Client: A tryptophan, the second of an adjacent pair, sits in a loop of my target, a polymerase nucleotidyl transferase domain-containing protein from Clostridia.

The target sequence: MDEKIIYSMAKRIEEKFNPEKIIVFGSWAKGEAGPNSDVDILVIMDCAREKKRQMQVAIRKELREFKVPKDVIVASLSDINKHKDSWWTVYHPALKEGVVMYER

My starting minibinder, 81 residues long: SRAMELFQEALRLLKILAELDRDAFYKNARNLFEAYELMEDIESGKYGEEAEEEAKKLIKRLEDVIKSIEEDIERALKRQQ

The predicted pose of the binder on its target:
């Protein structure tokens, strides 16, 4: 996988949405990605919980031009504070095993 | 409650899947978290008079997640054979 595309996506998110942190996780981050694997991206934002879905859609739309399969998840600061240690959430492995692409 | 029992069963199965197929784990964990958020919203009183209808939706979501995890476990075990 071309790492430059992932970096460009992270830069685009940073520039357009000014998040707190961007983490790439899952099989890509562990070096286990296959040809059909998504790039799993966690975007941590200072936003209201009810705005998360809207923000996910907006970020996915902005990343549409990048021709890689991707899955974007937005977490609020409240989500992270509440669930970072909940082993069963995507936040836990993303924070523990993910590659930080941007941090404010 | 029935939703809590299903949630706990989903967690048990998800832990098994986590050891077998990391991508399948992430997919199912995301879906389970969405169900968990619905459960929290119901318990917080967000839906008012529609809480019972939303609880039925929660039960179905949890049942669907359990089925998905079971299928992914079965697929992962067959790959090891």
């Amino acid at each position: 996988m071309d790492e430059k595309i992932i970096y460009s996506m992270a830069k685009r998110i940073e520039e357009k949405f000014n998040p707190e942190k961007i983490i790439v996780f899952g099989s890509w981050a562990k070096g286990e990605a296959g040809p059909n694997s998504d790039v799993d991206i966690l975007v941590i934002m200072d936003c209201a919980r009810e705005k998360k879905r809207q923000m996910q859609v907006a970020i996915r739309k902005e990343l549409r031009e990048f021709k890689v399969p991707k899955d974007v998840i937005v977490a609020s600061l409240s989500d992270i504070n509440k669930h970072k240690d909940s082993w069963w959430t995507v936040y836990h492995p993303a924070l523990k095993e993910g590659v930080v692409m941007y941090e404010r | 409650s029935r939703a809590m029992e299903l949630f706990q069963e989903a967690l048990r199965l998800l832990k098994i899947l986590a050891e077998l197929d990391r991508d399948a784990f992430y997919k199912n964990a995301r879906n389970l978290f969405e169900a968990y958020e619905l459960m929290e919203d119901i318990e917080s009183g967000k839906y008012g008079e529609e809480a019972e209808e939303e609880a039925k939706k929660l039960i179905k979501r949890l049942e669907d997640v359990i089925k998905s995890i079971e299928e992914d476990i079965e697929r992962a075990l067959k790959r090891q054979q």

How does it meet that tryptophan?

Consultant: That is target Trp88, surrounded by binder Phe7 and Leu11 from helix 1 and Leu32, Phe33 and Tyr36 from helix 2. Helix 2 also makes several salt bridges. Every structure and binding effect I describe comes from computation, with no experiment behind it. Each candidate swaps residues in the best binder so far, which I call the reference.

Client: True or false: methionine in place of Phe7, tyrosine in place of Arg30 and aspartate in place of Glu37 would boost affinity.

Consultant: False; predicted affinity goes down. The reference rests Phe7 on target Trp88, while Arg30 and Glu37 pair with target Asp71 and Lys52. The candidate has no reliable placement, so I cannot say which contact suffers.

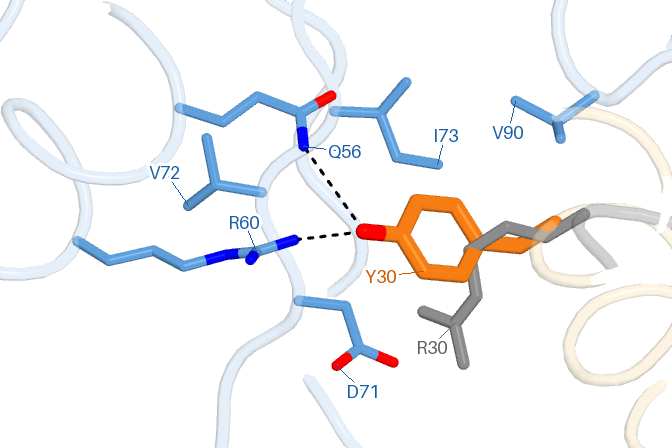
Tyrosine (orange) in place of Arg30 (gray), with target residues in blue, including Asp71, Ile73 and Val90. Only one of the repeated predictions is pictured each time, with dashes for its possible hydrogen bonds; the text follows the consensus of the predictions, so the two can differ.

Client: I'm considering ordering serine in place of Ala29. Does it bind better or worse?

Consultant: Better in the prediction, and it becomes the reference. Alanine, on helix 2, only grazes target Trp88 and Val90. Serine hydrogen-bonds to the backbone of both, probably anchoring the loop with little added bulk. Binder Leu11, Leu14 and Tyr26 also gain contacts.

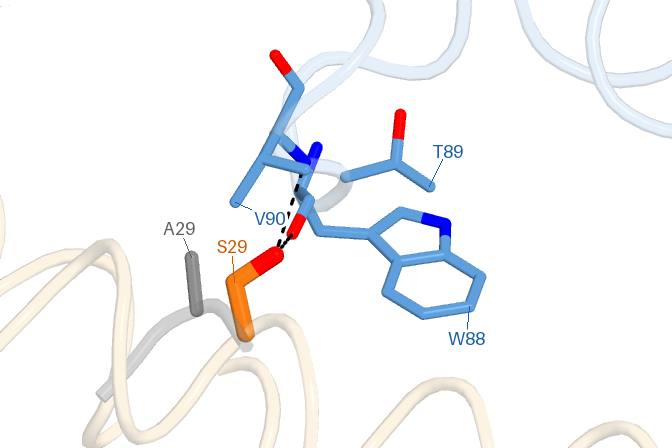
Serine in place of Ala29, beside target Trp88, Thr89 and Val90.

Client: Up, down or flat: how does glutamine in place of Arg30 affect binding?

Consultant: Up, as modelled, so this swap is carried forward. Glutamine keeps touching target Ile73 but gives up Val90 and the salt bridge to Asp71. Those losses don't explain the gain; perhaps a neutral side chain sits more easily beside this hydrophobic patch.

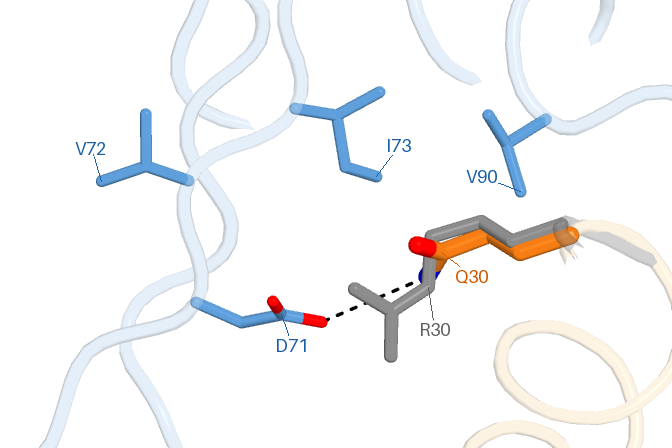
Glutamine in place of Arg30, near target Asp71, Ile73 and Val90.

Client: True or false: with proline in place of Ala3, lysine in place of Phe33 and aspartate in place of Glu52, it no longer binds as well as the reference.

Consultant: True; predicted binding is far weaker, with no dependable bound arrangement. Of these positions only Phe33 steadily touches the target, at Asp79, His83, Trp88, Thr89 and Tyr91. Lysine may be costly in that largely aromatic pocket, though proline could also disturb helix 1.

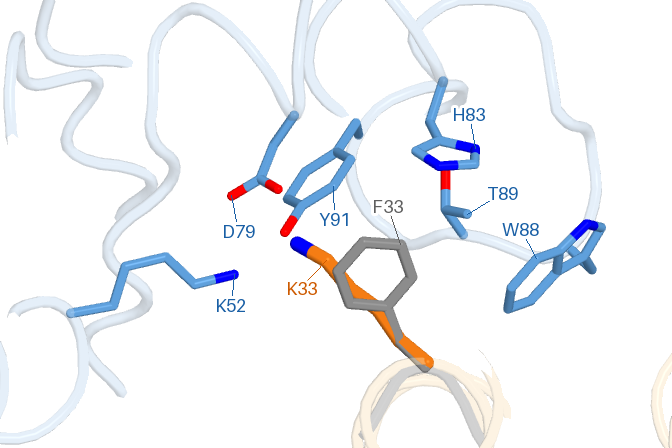
Lysine in place of Phe33, overlaid on the reference pose, with target His83, Trp88 and Tyr91.

Client: Quick question: does phenylalanine in place of Leu14 improve binding?

Consultant: No, it is predicted to bind much worse. Leucine, on helix 1, lies against target Trp88. The ring reaches Trp87 too, but binder Arg22 loses its salt bridge to target Glu32. The extra bulk may shift how the binder sits.

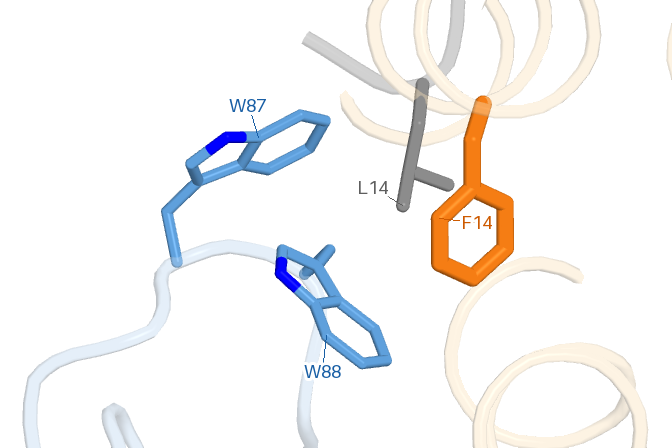
Phenylalanine in place of Leu14, beside target Trp87 and Trp88.

Client: True or false: isoleucine in place of Leu14, lysine in place of Arg22 and arginine in place of Tyr26 would raise affinity.

Consultant: False; computed affinity falls sharply. Tyr26 covers target Phe25, Gly26, Asp40 and Val90, whereas arginine keeps only Val90. Lys22 loses target Gly26 and Glu32 yet stays near the like-charged Lys30, and Ile14 meets target Trp87 instead of Trp88. Any of these could contribute.

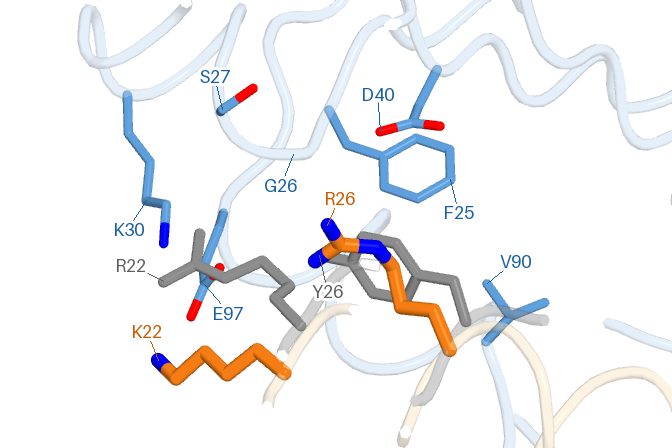
Arginine in place of Tyr26 and lysine in place of Arg22, with target Phe25, Lys30 and Val90.

Client: Would I be ordering a better or worse binder with lysine in place of Asp23, glutamine in place of Glu43 and glycine in place of Glu49?

Consultant: Better; predicted binding improves, and all three join the reference. Asp23, on helix 2, sits near another negative charge, target Asp40. Lysine forms salt bridges with both Asp38 and Asp40 there. That reversal is the likeliest cause, since the other positions make no lasting contact, but it isn't isolated, and binder Glu40 also gains a bridge to target Lys82.

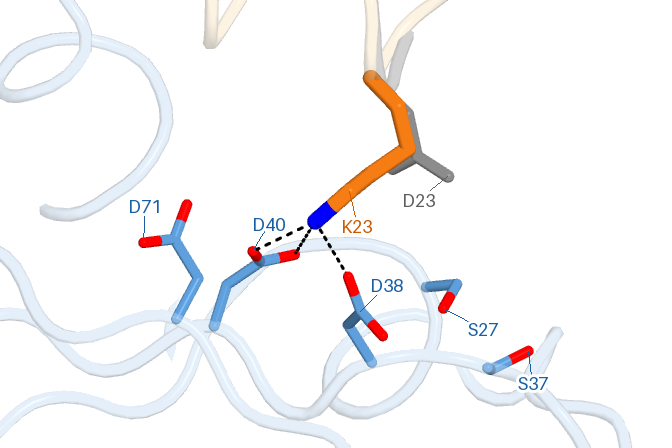
Lysine in place of Asp23, near target Asp38, Asp40 and Asp71.

Client: Up, down or flat for glutamine in place of Leu11, tyrosine in place of Leu14, tryptophan in place of Tyr26 and glutamate in place of Ser29?

Consultant: Far down in the prediction, which yields no trustworthy complex. The original residues all touch the target's loop between Trp87 and Val90. Larger rings may crowd it, and glutamate cannot donate a hydrogen bond as serine does, but the effects cannot be separated.

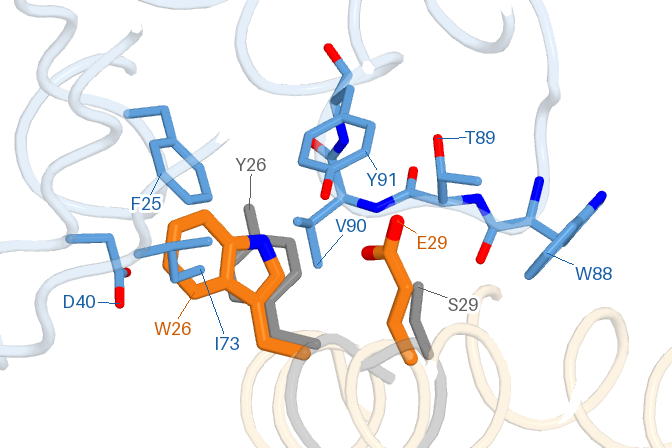
Tryptophan in place of Tyr26 and glutamate in place of Ser29, overlaid on the reference pose, with target Phe25, Trp88 and Val90.

Client: True or false: with tryptophan in place of Glu37, binding falls short of the reference.

Consultant: True, by a wide predicted margin. Glutamate, on helix 2, pairs with target Lys52, despite the negative Asp79 nearby. Tryptophan forfeits that bridge and touches only target Arg49, apparently finding no snug fit in these surroundings.

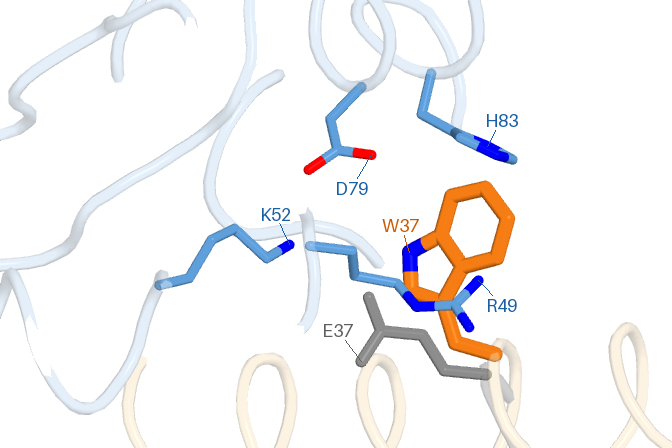
Tryptophan in place of Glu37, near target Arg49, Lys52, Asp79 and His83.

Client: Does alanine in place of Glu37 help, then?

Consultant: No, modelled binding is worse, though less so than with tryptophan. Alanine also keeps target Arg49 and loses Lys52, suggesting that the salt bridge outweighs the repulsion from Asp79.

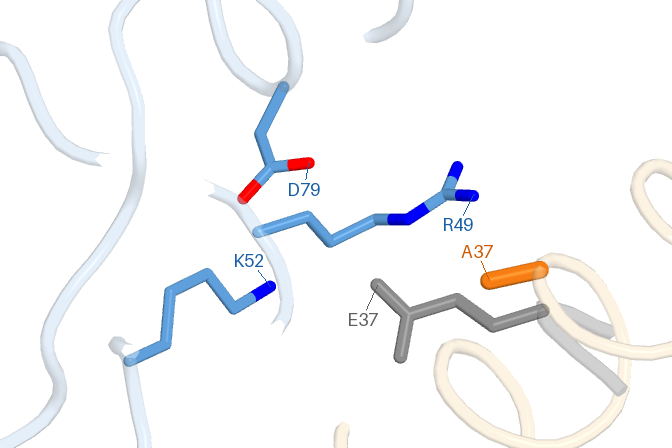
Alanine in place of Glu37, near target Arg49, Lys52 and Asp79.

Client: True or false: glutamate in place of Leu11, tyrosine in place of Lys15 and phenylalanine in place of Tyr26 would strengthen binding.

Consultant: False; expected affinity drops steeply. Positions 15 and 26 keep their partners. Glu11 adds a hydrogen bond to target Trp87 but puts a charge against both tryptophans, and binder Leu14 loses target Trp88. I suspect that charge, though the missing hydroxyl at 26 could matter too.

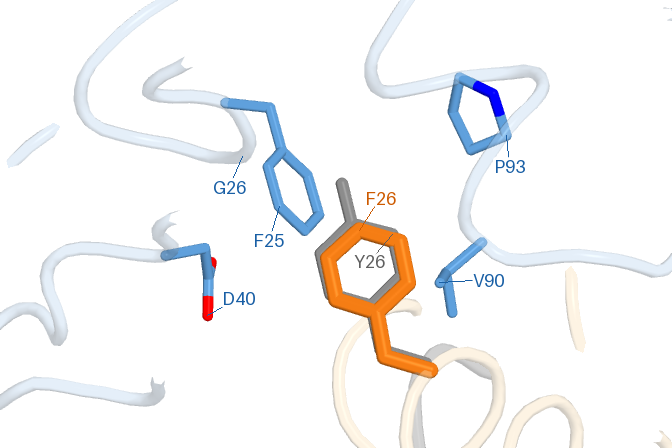
Phenylalanine in place of Tyr26, with target Phe25, Gly26, Asp40 and Val90.

Client: Before I order valine in place of Leu13, leucine in place of Phe33 and asparagine in place of Ala55: better or worse?

Consultant: Neither; the prediction is about the same, so the reference stands. Leu33 retains target His83, Trp88 and Tyr91 but releases Asp79 and Thr89. Perhaps in compensation, binder Ser29 settles against target Thr89 and Val90, and binder Asn31 hydrogen-bonds to target Arg53. Positions 13 and 55 stay off the interface.

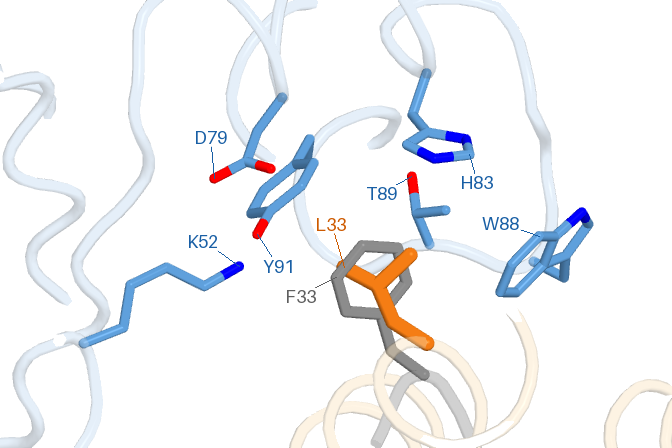
Leucine in place of Phe33, among target His83, Trp88, Thr89 and Tyr91.

Client: Up, down or flat for isoleucine in place of Leu17, glutamine in place of Ala18, leucine in place of Phe33 and tryptophan in place of Glu37?

Consultant: Up, by prediction, making this the reference. Trp37 gives up glutamate's salt bridge, but now lies against target Arg49, Lys52, Asp79 and His83, hydrogen-bonding to the histidine. Plausibly the smaller Leu33 frees room that Phe33 denies it, so a swap that hurts alone can fit in company. Gln18 also reaches target Trp87, while Ile17 makes no stable contact, so the credit belongs to the set.

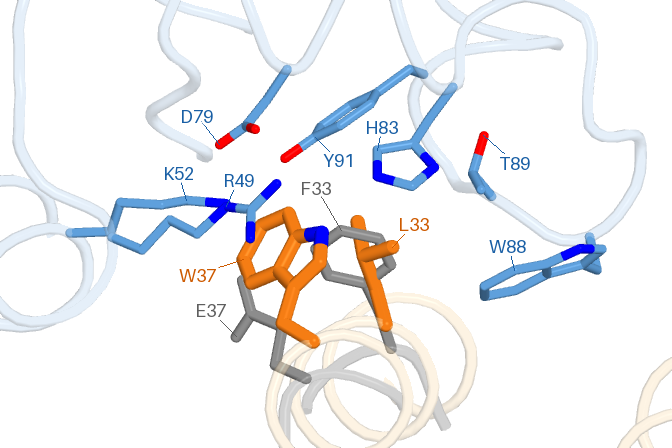
Leucine in place of Phe33 and tryptophan in place of Glu37, with target Arg49, Lys52, Asp79 and His83.

Client: True or false: with threonine in place of Arg22, it no longer binds as well.

Consultant: False; it is predicted to bind about as well, and the reference keeps arginine. Threonine loses touch with target Gly26, Lys30 and Glu32. Giving up the attraction to Glu32 may be offset by escaping the repulsion from Lys30.

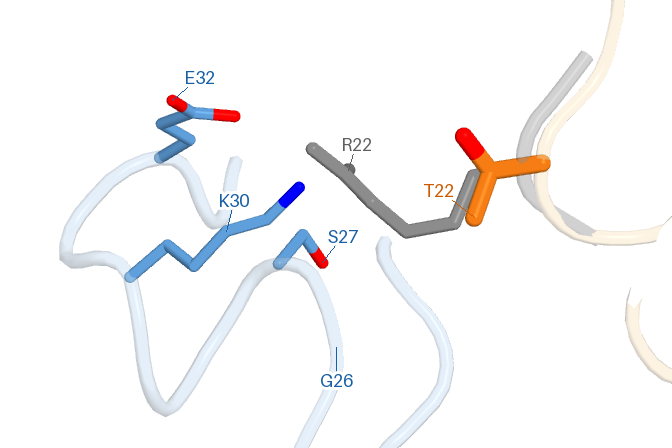
Threonine in place of Arg22, near target Gly26, Lys30 and Glu32.

Client: Is binding any better with tryptophan in place of Lys15, histidine in place of Lys23, tryptophan in place of Gln30 and glutamine in place of Tyr36?

Consultant: No, computed binding is far worse. Trp15 still meets target Trp87, and Trp30 spreads well beyond target Ile73. But His23 trades salt bridges to target Asp38, Asp40 and Asp71 for hydrogen bonds to Asp38 and Asp71, and Gln36 loses target His83. Those losses, or crowding by Trp30, may outweigh the added contact.

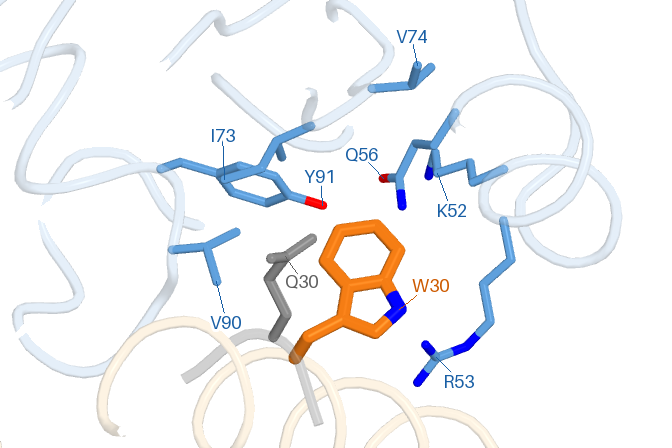
Tryptophan in place of Gln30, with target Lys52, Arg53, Gln56, Ile73 and Tyr91.

Client: True or false: aspartate in place of Asn31 would boost affinity.

Consultant: False; predicted affinity stays level, and asparagine remains. Its hydrogen bond to target Arg53 becomes a salt bridge, but the cost of stripping water from the new charge may cancel the attraction.

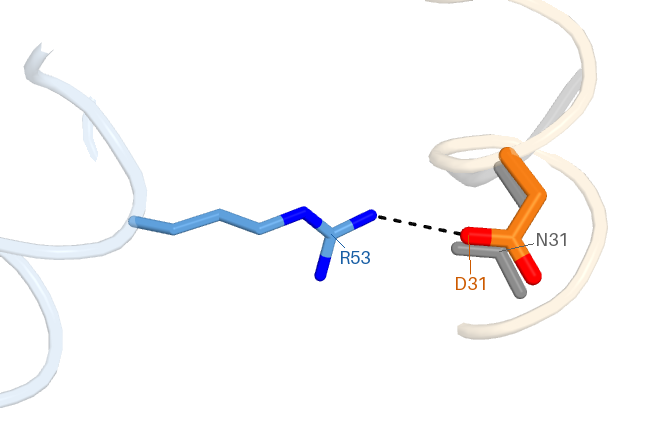
Aspartate in place of Asn31, beside target Arg53.

Client: If I order methionine in place of Lys15, should I expect better or worse?

Consultant: Neither; modelled binding is about the same, leaving the reference unchanged. Both side chains lean on target Trp87 from helix 1, suggesting that this contact uses lysine's hydrocarbon stem more than its charge.

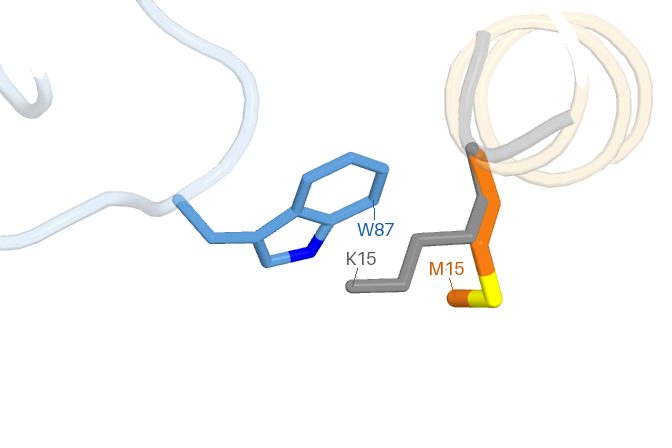
Methionine in place of Lys15, beside target Trp87.

Client: Up, down or flat for valine in place of Tyr26?

Consultant: Down, the prediction says. Valine keeps target Val90 but seems too short for Phe25, Gly26 and Asp40. The losses spread along helix 2, including Arg22's bridge to target Glu32 and Ser29's hydrogen bond to target Trp88.

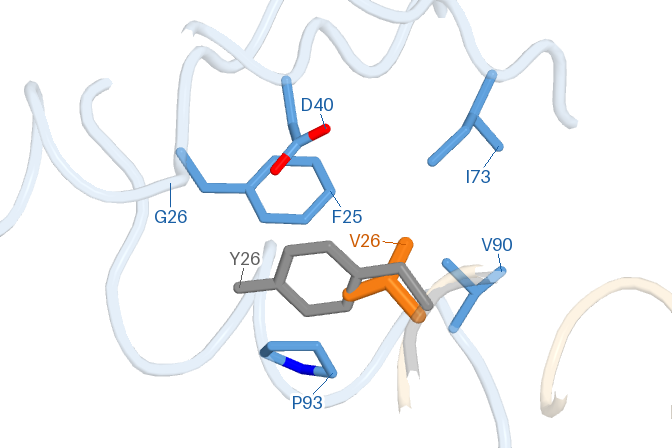
Valine in place of Tyr26, with target Phe25, Gly26, Asp40 and Val90.

Client: Which design comes out best overall?

Consultant: The one carrying Ile17, Gln18, Lys23, Ser29, Gln30, Leu33, Trp37, Gln43 and Gly49. It is predicted to bind far better than the start, with a confidently modelled interface.

Its sequence: SRAMELFQEALRLLKIIQELDRKAFYKNSQNLLEAYWLMEDIQSGKYGGEAEEEAKKLIKRLEDVIKSIEEDIERALKRQQ

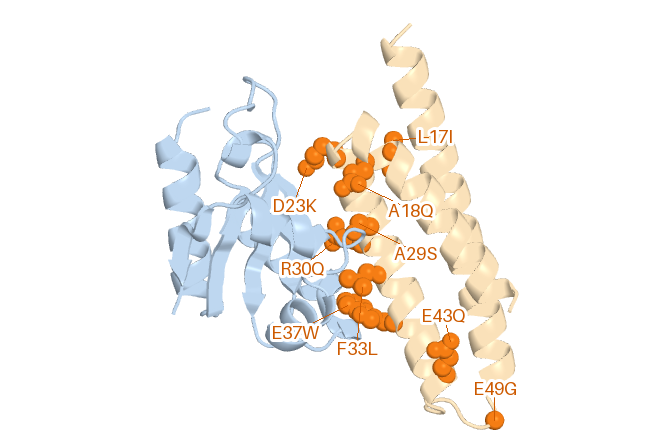
The final complex, with the target pale blue, the binder pale orange and side chains that differ from the start as orange spheres.

Client: So what does this target want from a binder?

Consultant: The predictions favor a hydrophobic cradle for target Trp87 and Trp88, built from binder Phe7, Leu11, Leu14, Phe25, Leu32, Leu33 and Tyr36. Along helix 2, they favor a small hydrogen-bonding serine at 29, tyrosine's reach at 26, glutamine over arginine at 30, and a positive charge at 23 facing the target's aspartates. Position 37 suits glutamate alongside Phe33, or tryptophan in the combination that includes Leu33. Binder positions 15, 22 and 31 look more forgiving.

They argue against an aromatic ring at 14, a short side chain at 26, and dropping the salt bridge at 37 without new packing to replace it. Charges at 11, 29 and 33 also look risky, though that evidence comes only from combined swaps.